How does a small protein grip a surface that mixes an exposed β-strand edge, greasy side chains and scattered charges? The strand needs backbone hydrogen-bond partners, the nonpolar groups need cover, and the charges need water or an opposite charge. That is the problem posed by this site on Hfq, a bacterial RNA-binding protein. All structures and outcomes here are computed predictions, not measurements.

Target sequence: MTNKINLQDAFLEALKKAKAAVNIYLLNGVKLQGIVKDYDNFTVLLKSQEKEQLIYKHAISTIQEGEKE

Starting minibinder, 87 residues: MAAIIARIRRMRQELGPKGAWGLYLFIREEFPEANGRLLSALLEPPAVVTYESARERRRARRRARRLFRREFSREDREALKDFLRSA

Modelled complex:
Amino acid sequence: MTNKINLQDAFLEALKKAKAAVNIYLLNGVKLQGIVKDYDNFTVLLKSQEKEQLIYKHAISTIQEGEKE
Amino acid sequence: MAAIIARIRRMRQELGPKGAWGLYLFIREEFPEANGRLLSALLEPPAVVTYESARERRRARRRARRLFRREFSREDREALKDFLRSA
Repeated sequence: MTNKINLQDAFLEALKKAKAAVNIYLLNGVKLQGIVKDYDNFTVLLKSQEKEQLIYKHAISTIQEGEKE
Repeated sequence: MAAIIARIRRMRQELGPKGAWGLYLFIREEFPEANGRLLSALLEPPAVVTYESARERRRARRRARRLFRREFSREDREALKDFLRSA
């Protein structure tokens, strides 16, 4: 069964709905942690406690779901 | 058009990186059909910016909107909208 939707956006949507902790690795080696609060075609909004980080998607190397435990 | 682009870049400089992202968000909301890649190239925001709270993020957008409304006539806004719609 082929997936007809954008896999990155589907992944982000699932992470947002689950309020899952994620690790986002930037191309420059920086690691960001938080919950995906929202996203659009070009940005991801990550929330860690009260702080919010707005991240340009083109700067992202990898998005990983963090450890649930 | 060049004068409008220069004014946008002056506003970006005045607002700083948090404000530049606020202006990006405001323009995306105000002109939903705007080409995001073109808008990002115009504003040249940093790869990541950290807001201390959701309130700070919303305040930055509100400040950018206020400055934009003061600096741009209705005609200037329409010209910018047309520019951002074209590729």

In the starting model, binder residues 47 to 51 pair with the backbone of target Glu52, Leu54 and Tyr56, while binder helices cover the neighboring side chains. Each design is compared with the parent sequence, meaning the best one so far.

What does Leu25Val + Glu33Asp + Phe72Met do, given that binder Leu25, in helix 2, rests on target Leu54, while loop residues Glu33 and Phe72 make no lasting contact?

Predicted affinity is essentially unchanged, and the parent sequence stays. Val25 only grazes target Leu54, while binder Arg37 and Val48 gain contact with target His58 and Leu32, respectively. Either the leucine's packing matters little or other changes offset its loss.

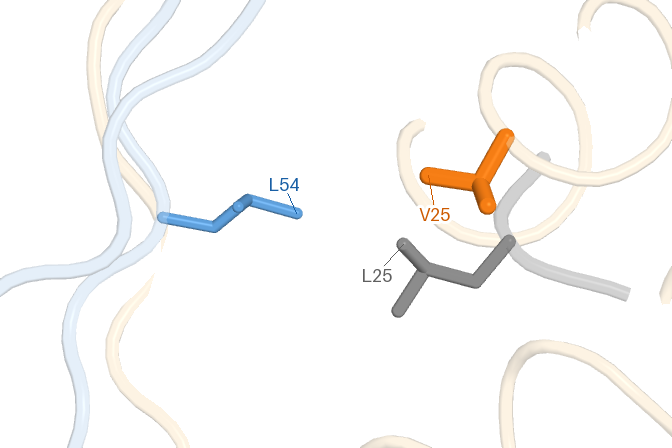
Leu25Val beside target Leu54, with the old side chain gray, the new one orange and the target blue. The close-ups each come from a single predicted structure, whose polar contacts are dashed; some don't hold up in repeat predictions, and the text doesn't count them.

Binder Val48, on the strand, lies against target Ile55, loop residue Ser53 skims target Glu50 and Glu52, and Arg57, in helix 4, touches target Leu45 and forms a salt bridge with target Glu52. How does Val48Ile + Ser53Arg + Arg57Asn fare?

It ranks lower and is dropped. The model cannot place this binder reliably, so its contacts are unknown. Losing the salt bridge is a plausible cause, though any of the replacements could contribute.

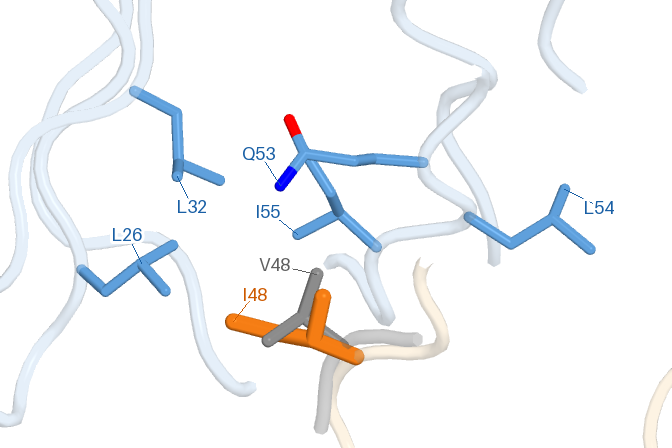
Val48Ile among target Leu26, Leu32, Gln53 and Ile55.

In helix 2, binder Trp21 covers target Thr43, Leu54 and Tyr56, Tyr24 meets target Thr43, and Leu25 meets target Leu54. What follows from Trp21Met + Tyr24Phe + Leu25Val?

Predicted affinity rises, and this becomes the parent sequence. Met21 packs only against target Leu54, Phe24 settles on target Phe42, and Val25 hardly reaches target Leu54. Binder Thr50 loses its packing against target Lys51. A flexible methionine and a ring without a hydroxyl may fit this largely nonpolar patch better, but neither is tested alone.

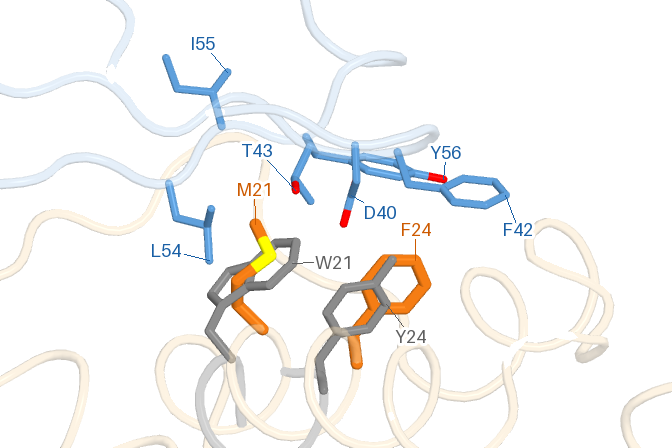
Trp21Met and Tyr24Phe near target Phe42, Thr43, Leu54 and Tyr56.

Binder Ala47, in the loop before the strand, shares a backbone hydrogen bond with target Tyr56. What is the effect of Ala47Arg?

The design ranks about level and is not kept. Arg47 preserves the hydrogen bond and reaches target Ala59, while binder Val48 loses contact with target Gln53. A backbone bond needs no particular side chain, which may explain the tolerance.

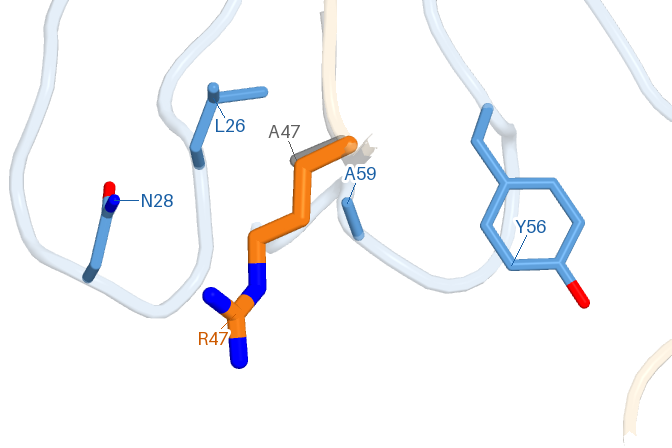
Ala47Arg near target Leu26, Asn28, Tyr56 and Ala59.

Binder Arg57 leans on target Leu45 and pairs with target Glu52, but also lies near the like charge of target Lys37. Where does Arg57Tyr rank?

It ranks far lower, so arginine stays. No dependable binding arrangement emerges. This lone replacement suggests that the salt bridge, which a neutral tyrosine cannot make, outweighs any repulsion from the lysine, although the ring may also fit poorly.

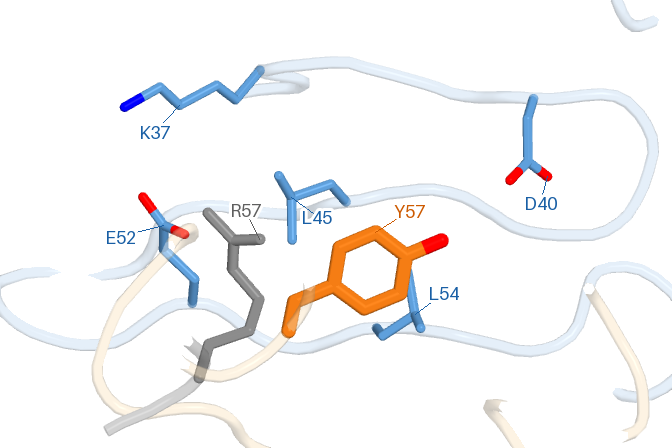
Arg57Tyr near target Lys37, Leu45 and Glu52.

What happens with Gly36Pro, where the binder's glycine, early in helix 3, only brushes target Phe42?

The predicted effect is positive, and proline joins the parent sequence. Its ring lies against target Phe42, as binder Leu39 now does. Binder Arg28 and Pro45 gain contact with target Asp40 and Tyr56, respectively, while Val48 loses target Gln53. Proline probably helps by giving the aromatic ring a nonpolar partner and by stiffening the start of the helix.

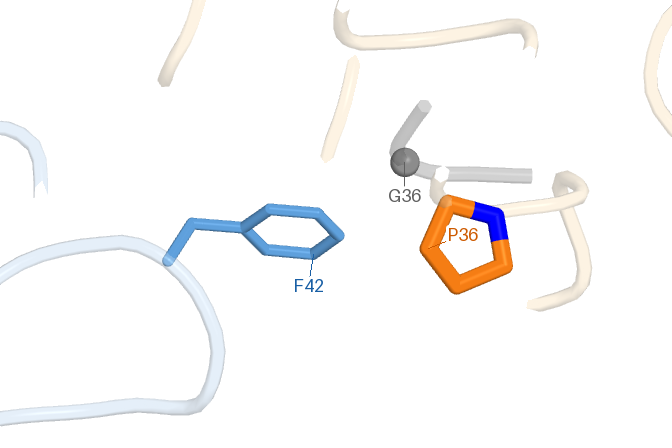
Gly36Pro beside target Phe42.

The binder loop before the strand faces target Tyr56: Pro45 presses on it, Pro46 grazes it and Ala47 bonds to its backbone. How does Pro45Trp + Pro46Phe + Ala47Trp compare?

It is expected to be a far weaker binder and is discarded. Its position on the target is uncertain. Consecutive large rings may crowd the site, and removing the prolines may loosen the loop that leads into the strand.

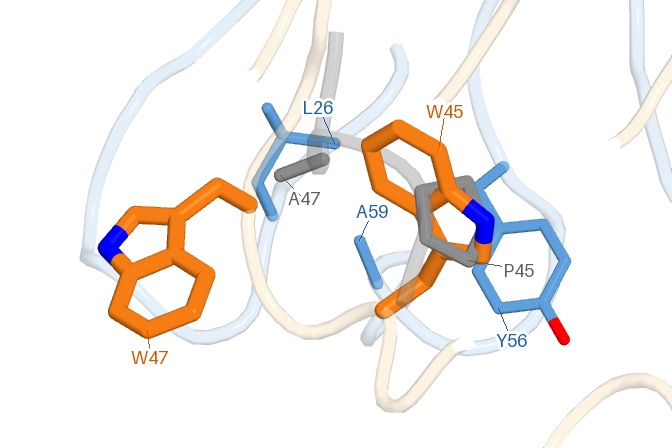
Pro45Trp and Ala47Trp near target Leu26, Tyr56 and Ala59.

Binder Ser40, in helix 3, hydrogen-bonds to target Tyr56, Pro45 rests on the same residue, and loop residue Phe31 has no steady target partner. What comes of Phe31Met + Ser40Ala + Pro45Leu?

This design comes out ahead in the prediction and is carried forward. Ala40 and Leu45 both pack against target Tyr56, while Met31 stays off the interface. Binder Arg37 gains target His58 and Val48 regains target Gln53, though Leu39 leaves target Phe42. Nonpolar cover may suit the tyrosine better than the serine's hydrogen bond, but the credit belongs to the set.

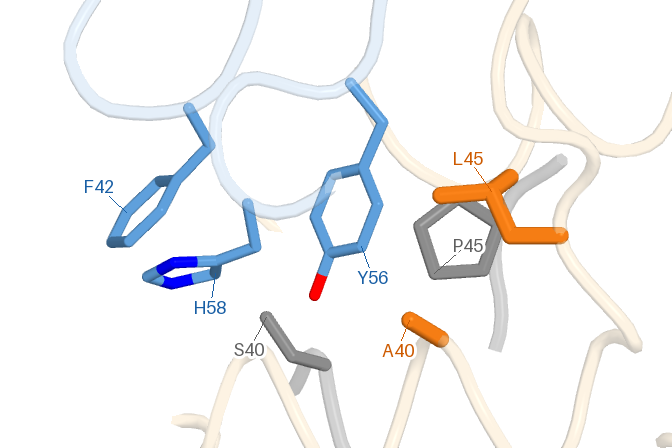
Ser40Ala and Pro45Leu near target Phe42, Tyr56 and His58.

What should be expected of Arg28Met + Arg61Tyr + Asp82Arg, when binder Arg28, in helix 2, now lies on target Phe42, and Arg61 and Asp82, in helices 4 and 5, make no regular contact?

It ranks higher and becomes the parent sequence. Met28 keeps the contact with target Phe42, and Tyr61 and Arg82 add none. Methionine may complete a nonpolar rim around the ring without bringing a charge to it, although the other replacements could act through the binder's fold.

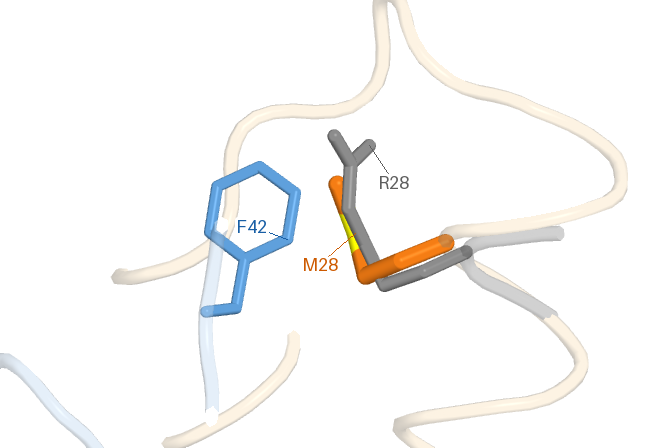
Arg28Met beside target Phe42.

Binder Glu33 sits in a loop with no persistent target contact. What does Glu33Asp do by itself?

The predicted effect is neutral, and glutamate is retained. Asp33 also stays clear of the target, so shortening the side chain while keeping its charge probably leaves the interface undisturbed.

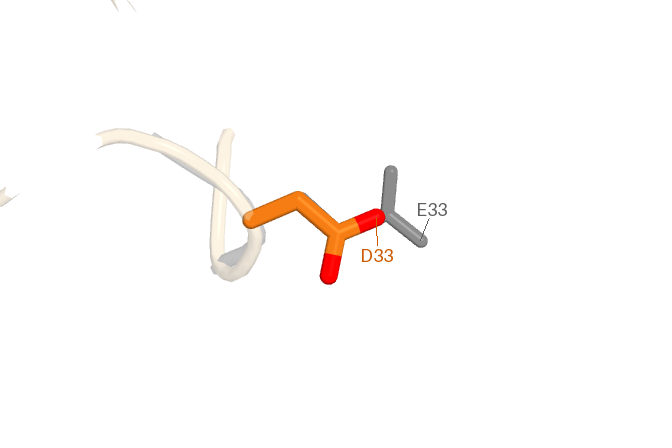
Glu33Asp, with no target residue near enough to show.

Binder Phe24 now touches target Phe42, Thr43 and Tyr56. On the binder strand, Tyr51 bonds to the backbone of target Glu52 and covers target Leu54, while binder Arg57 still meets target Leu45 and Glu52. How does Phe24Met + Tyr51His + Arg57Gln turn out?

Predicted affinity falls sharply, and the parent sequence stands. The model finds no trustworthy placement. Glutamine cannot make the salt bridge, which fits the earlier results at position 57, but reduced aromatic packing at 24 and 51 may matter too.

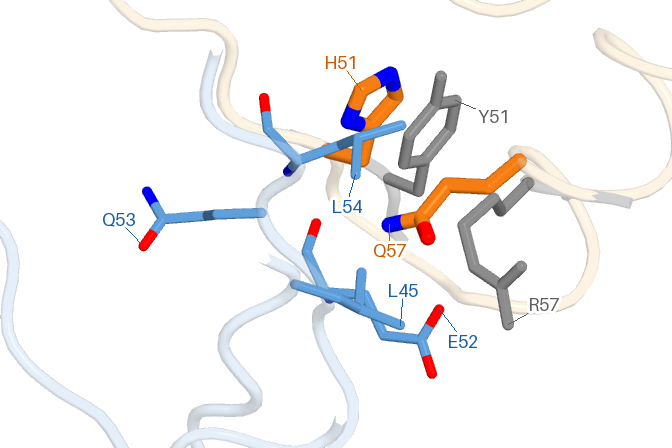
Tyr51His and Arg57Gln, laid onto the parent's pose, near target Leu45, Glu52 and Leu54.

Binder Met28 contacts target Phe42, binder Leu45 contacts target Tyr56, and Ala64, in helix 4, has no steady contact. What is predicted for Met28Arg + Leu45Pro + Ala64Gly?

It comes out far behind and is set aside. Arg28 touches target Asn41 and Phe42, and Pro45 still meets target Tyr56, but binder Arg37 loses target His58 and Ala40 loses target Tyr56. The reversions may weaken the nonpolar cover, while glycine may destabilize the helix that carries Arg57.

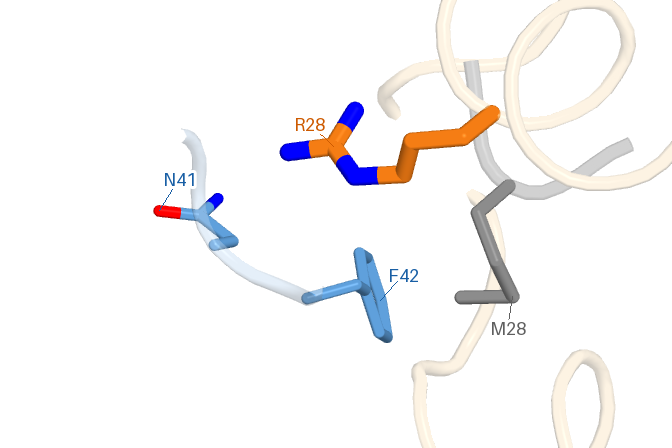
Met28Arg beside target Asn41 and Phe42.

Binder Phe24 lies against target Phe42, Thr43 and Tyr56, Val25 skims target Asp40, Thr43 and Leu54, and Val48 nestles among target Leu26, Leu32, Gln53 and Ile55. What results from Phe24Leu + Val25Asn + Val48Leu?

The predicted effect is strongly negative, so nothing is kept. Leu24 scarcely reaches target Phe42 and Thr43 and loses Tyr56, Asn25 remains peripheral, and Leu48 loses target Leu26. Leucine probably cannot fill the space of the flat ring. It also favors strands less than valine does, and asparagine is a poor helix former, so the blame may be shared.

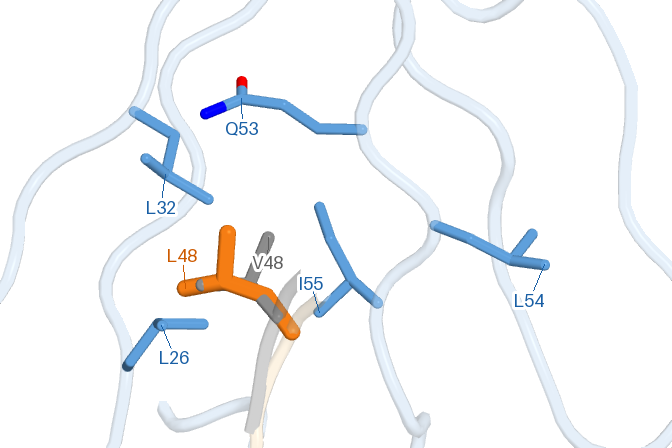
Val48Leu among target Leu26, Leu32, Gln53 and Ile55.

Binder Met28 rests on target Phe42, binder Tyr51 engages target Glu52 and Leu54, and the binder's own Glu52, in a loop, forms a salt bridge with target Lys51. How does Met28Val + Tyr51Arg + Glu52Asp rank?

It is expected to be a much weaker binder, leaving the parent sequence in place. The modelled complex is too uncertain to read contacts from. The shorter valine and aspartate may fall short of their partners, and arginine may cover target Leu54 less well than a ring does.

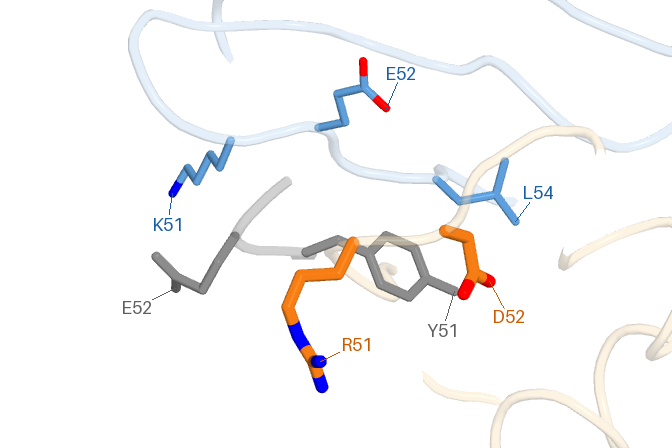
Tyr51Arg and Glu52Asp near target Lys51, Glu52 and Leu54.

Binder Met21 touches target Leu54, Pro36 covers target Phe42 and now hydrogen-bonds through its backbone to target Tyr56, and Ala40 sits against that tyrosine. What does Met21Trp + Pro36Gly + Ala40Ser do?

Predicted affinity falls, and these starting residues are not restored. Trp21 again spans target Thr43, Leu54 and Tyr56, and Ser40 both touches and hydrogen-bonds to the tyrosine. However, Gly36 only grazes target Phe42 and Tyr56, binder Phe24 loses target Thr43 and Tyr56, and binder Leu45 loses target Tyr56. Tryptophan may win its contacts at its neighbors' expense, though losing the proline could account for the drop by itself.

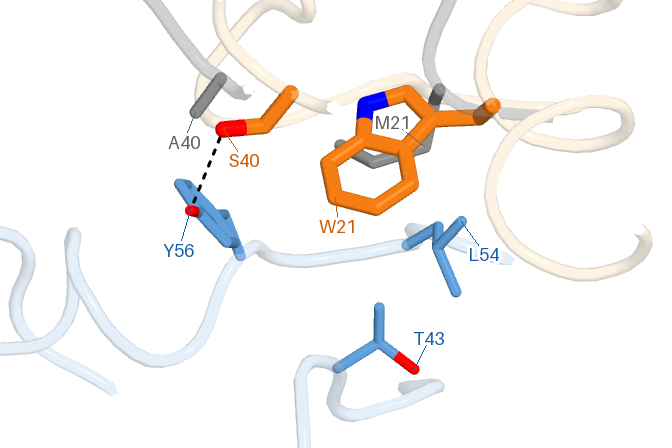
Met21Trp and Ala40Ser near target Thr43, Leu54 and Tyr56.

What is the effect of Glu75Ala, at a position in binder helix 5 with no lasting target contact?

Predicted affinity holds about steady, and the replacement is not adopted. Ala75 makes no contact either, so this charge appears to matter little to the interface.

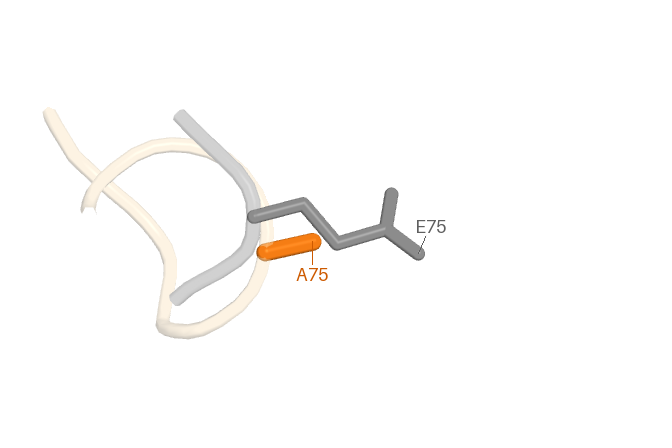
Glu75Ala, with no target residue close enough to draw.

The best design overall carries Trp21Met + Tyr24Phe + Leu25Val + Arg28Met + Phe31Met + Gly36Pro + Ser40Ala + Pro45Leu + Arg61Tyr + Asp82Arg. It ranks far higher than the start, and its interface is predicted with confidence.

Its sequence: MAAIIARIRRMRQELGPKGAMGLFVFIMEEMPEANPRLLAALLELPAVVTYESARERRRAYRRARRLFRREFSREDREALKRFLRSA

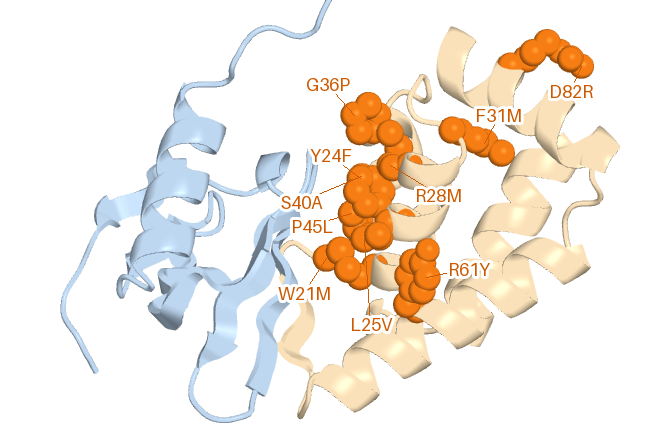
The whole final complex, with the target pale blue, the binder pale orange and the side chains that differ from the start as orange spheres.

The predictions favor a binder that pairs with the Hfq strand edge and surrounds target Phe42, Leu54 and Tyr56 with well-fitted nonpolar side chains. Binder Ala47, Val49 and Tyr51 supply the backbone pairing, with Val48 tucked among target Leu26, Leu32 and Ile55, Thr50 hydrogen-bonded to target Gln53, and the Tyr51 ring over target Leu54. Of the nonpolar replacements, proline at binder position 36 has the most direct support. Methionine at 21 and 28, phenylalanine at 24, alanine at 40 and leucine at 45 are favored as parts of combinations.

Charge is favored where it has a partner: binder Arg57 with target Glu52 and, less certainly, binder Glu52 with target Lys51. The predictions argue against replacing Arg57, against filling positions 45 to 47 with large aromatic rings, and against combinations that remove the ring at 24 or alter the strand at 48 or 51. Single changes away from the interface, at 33 and 75, bring no predicted gain.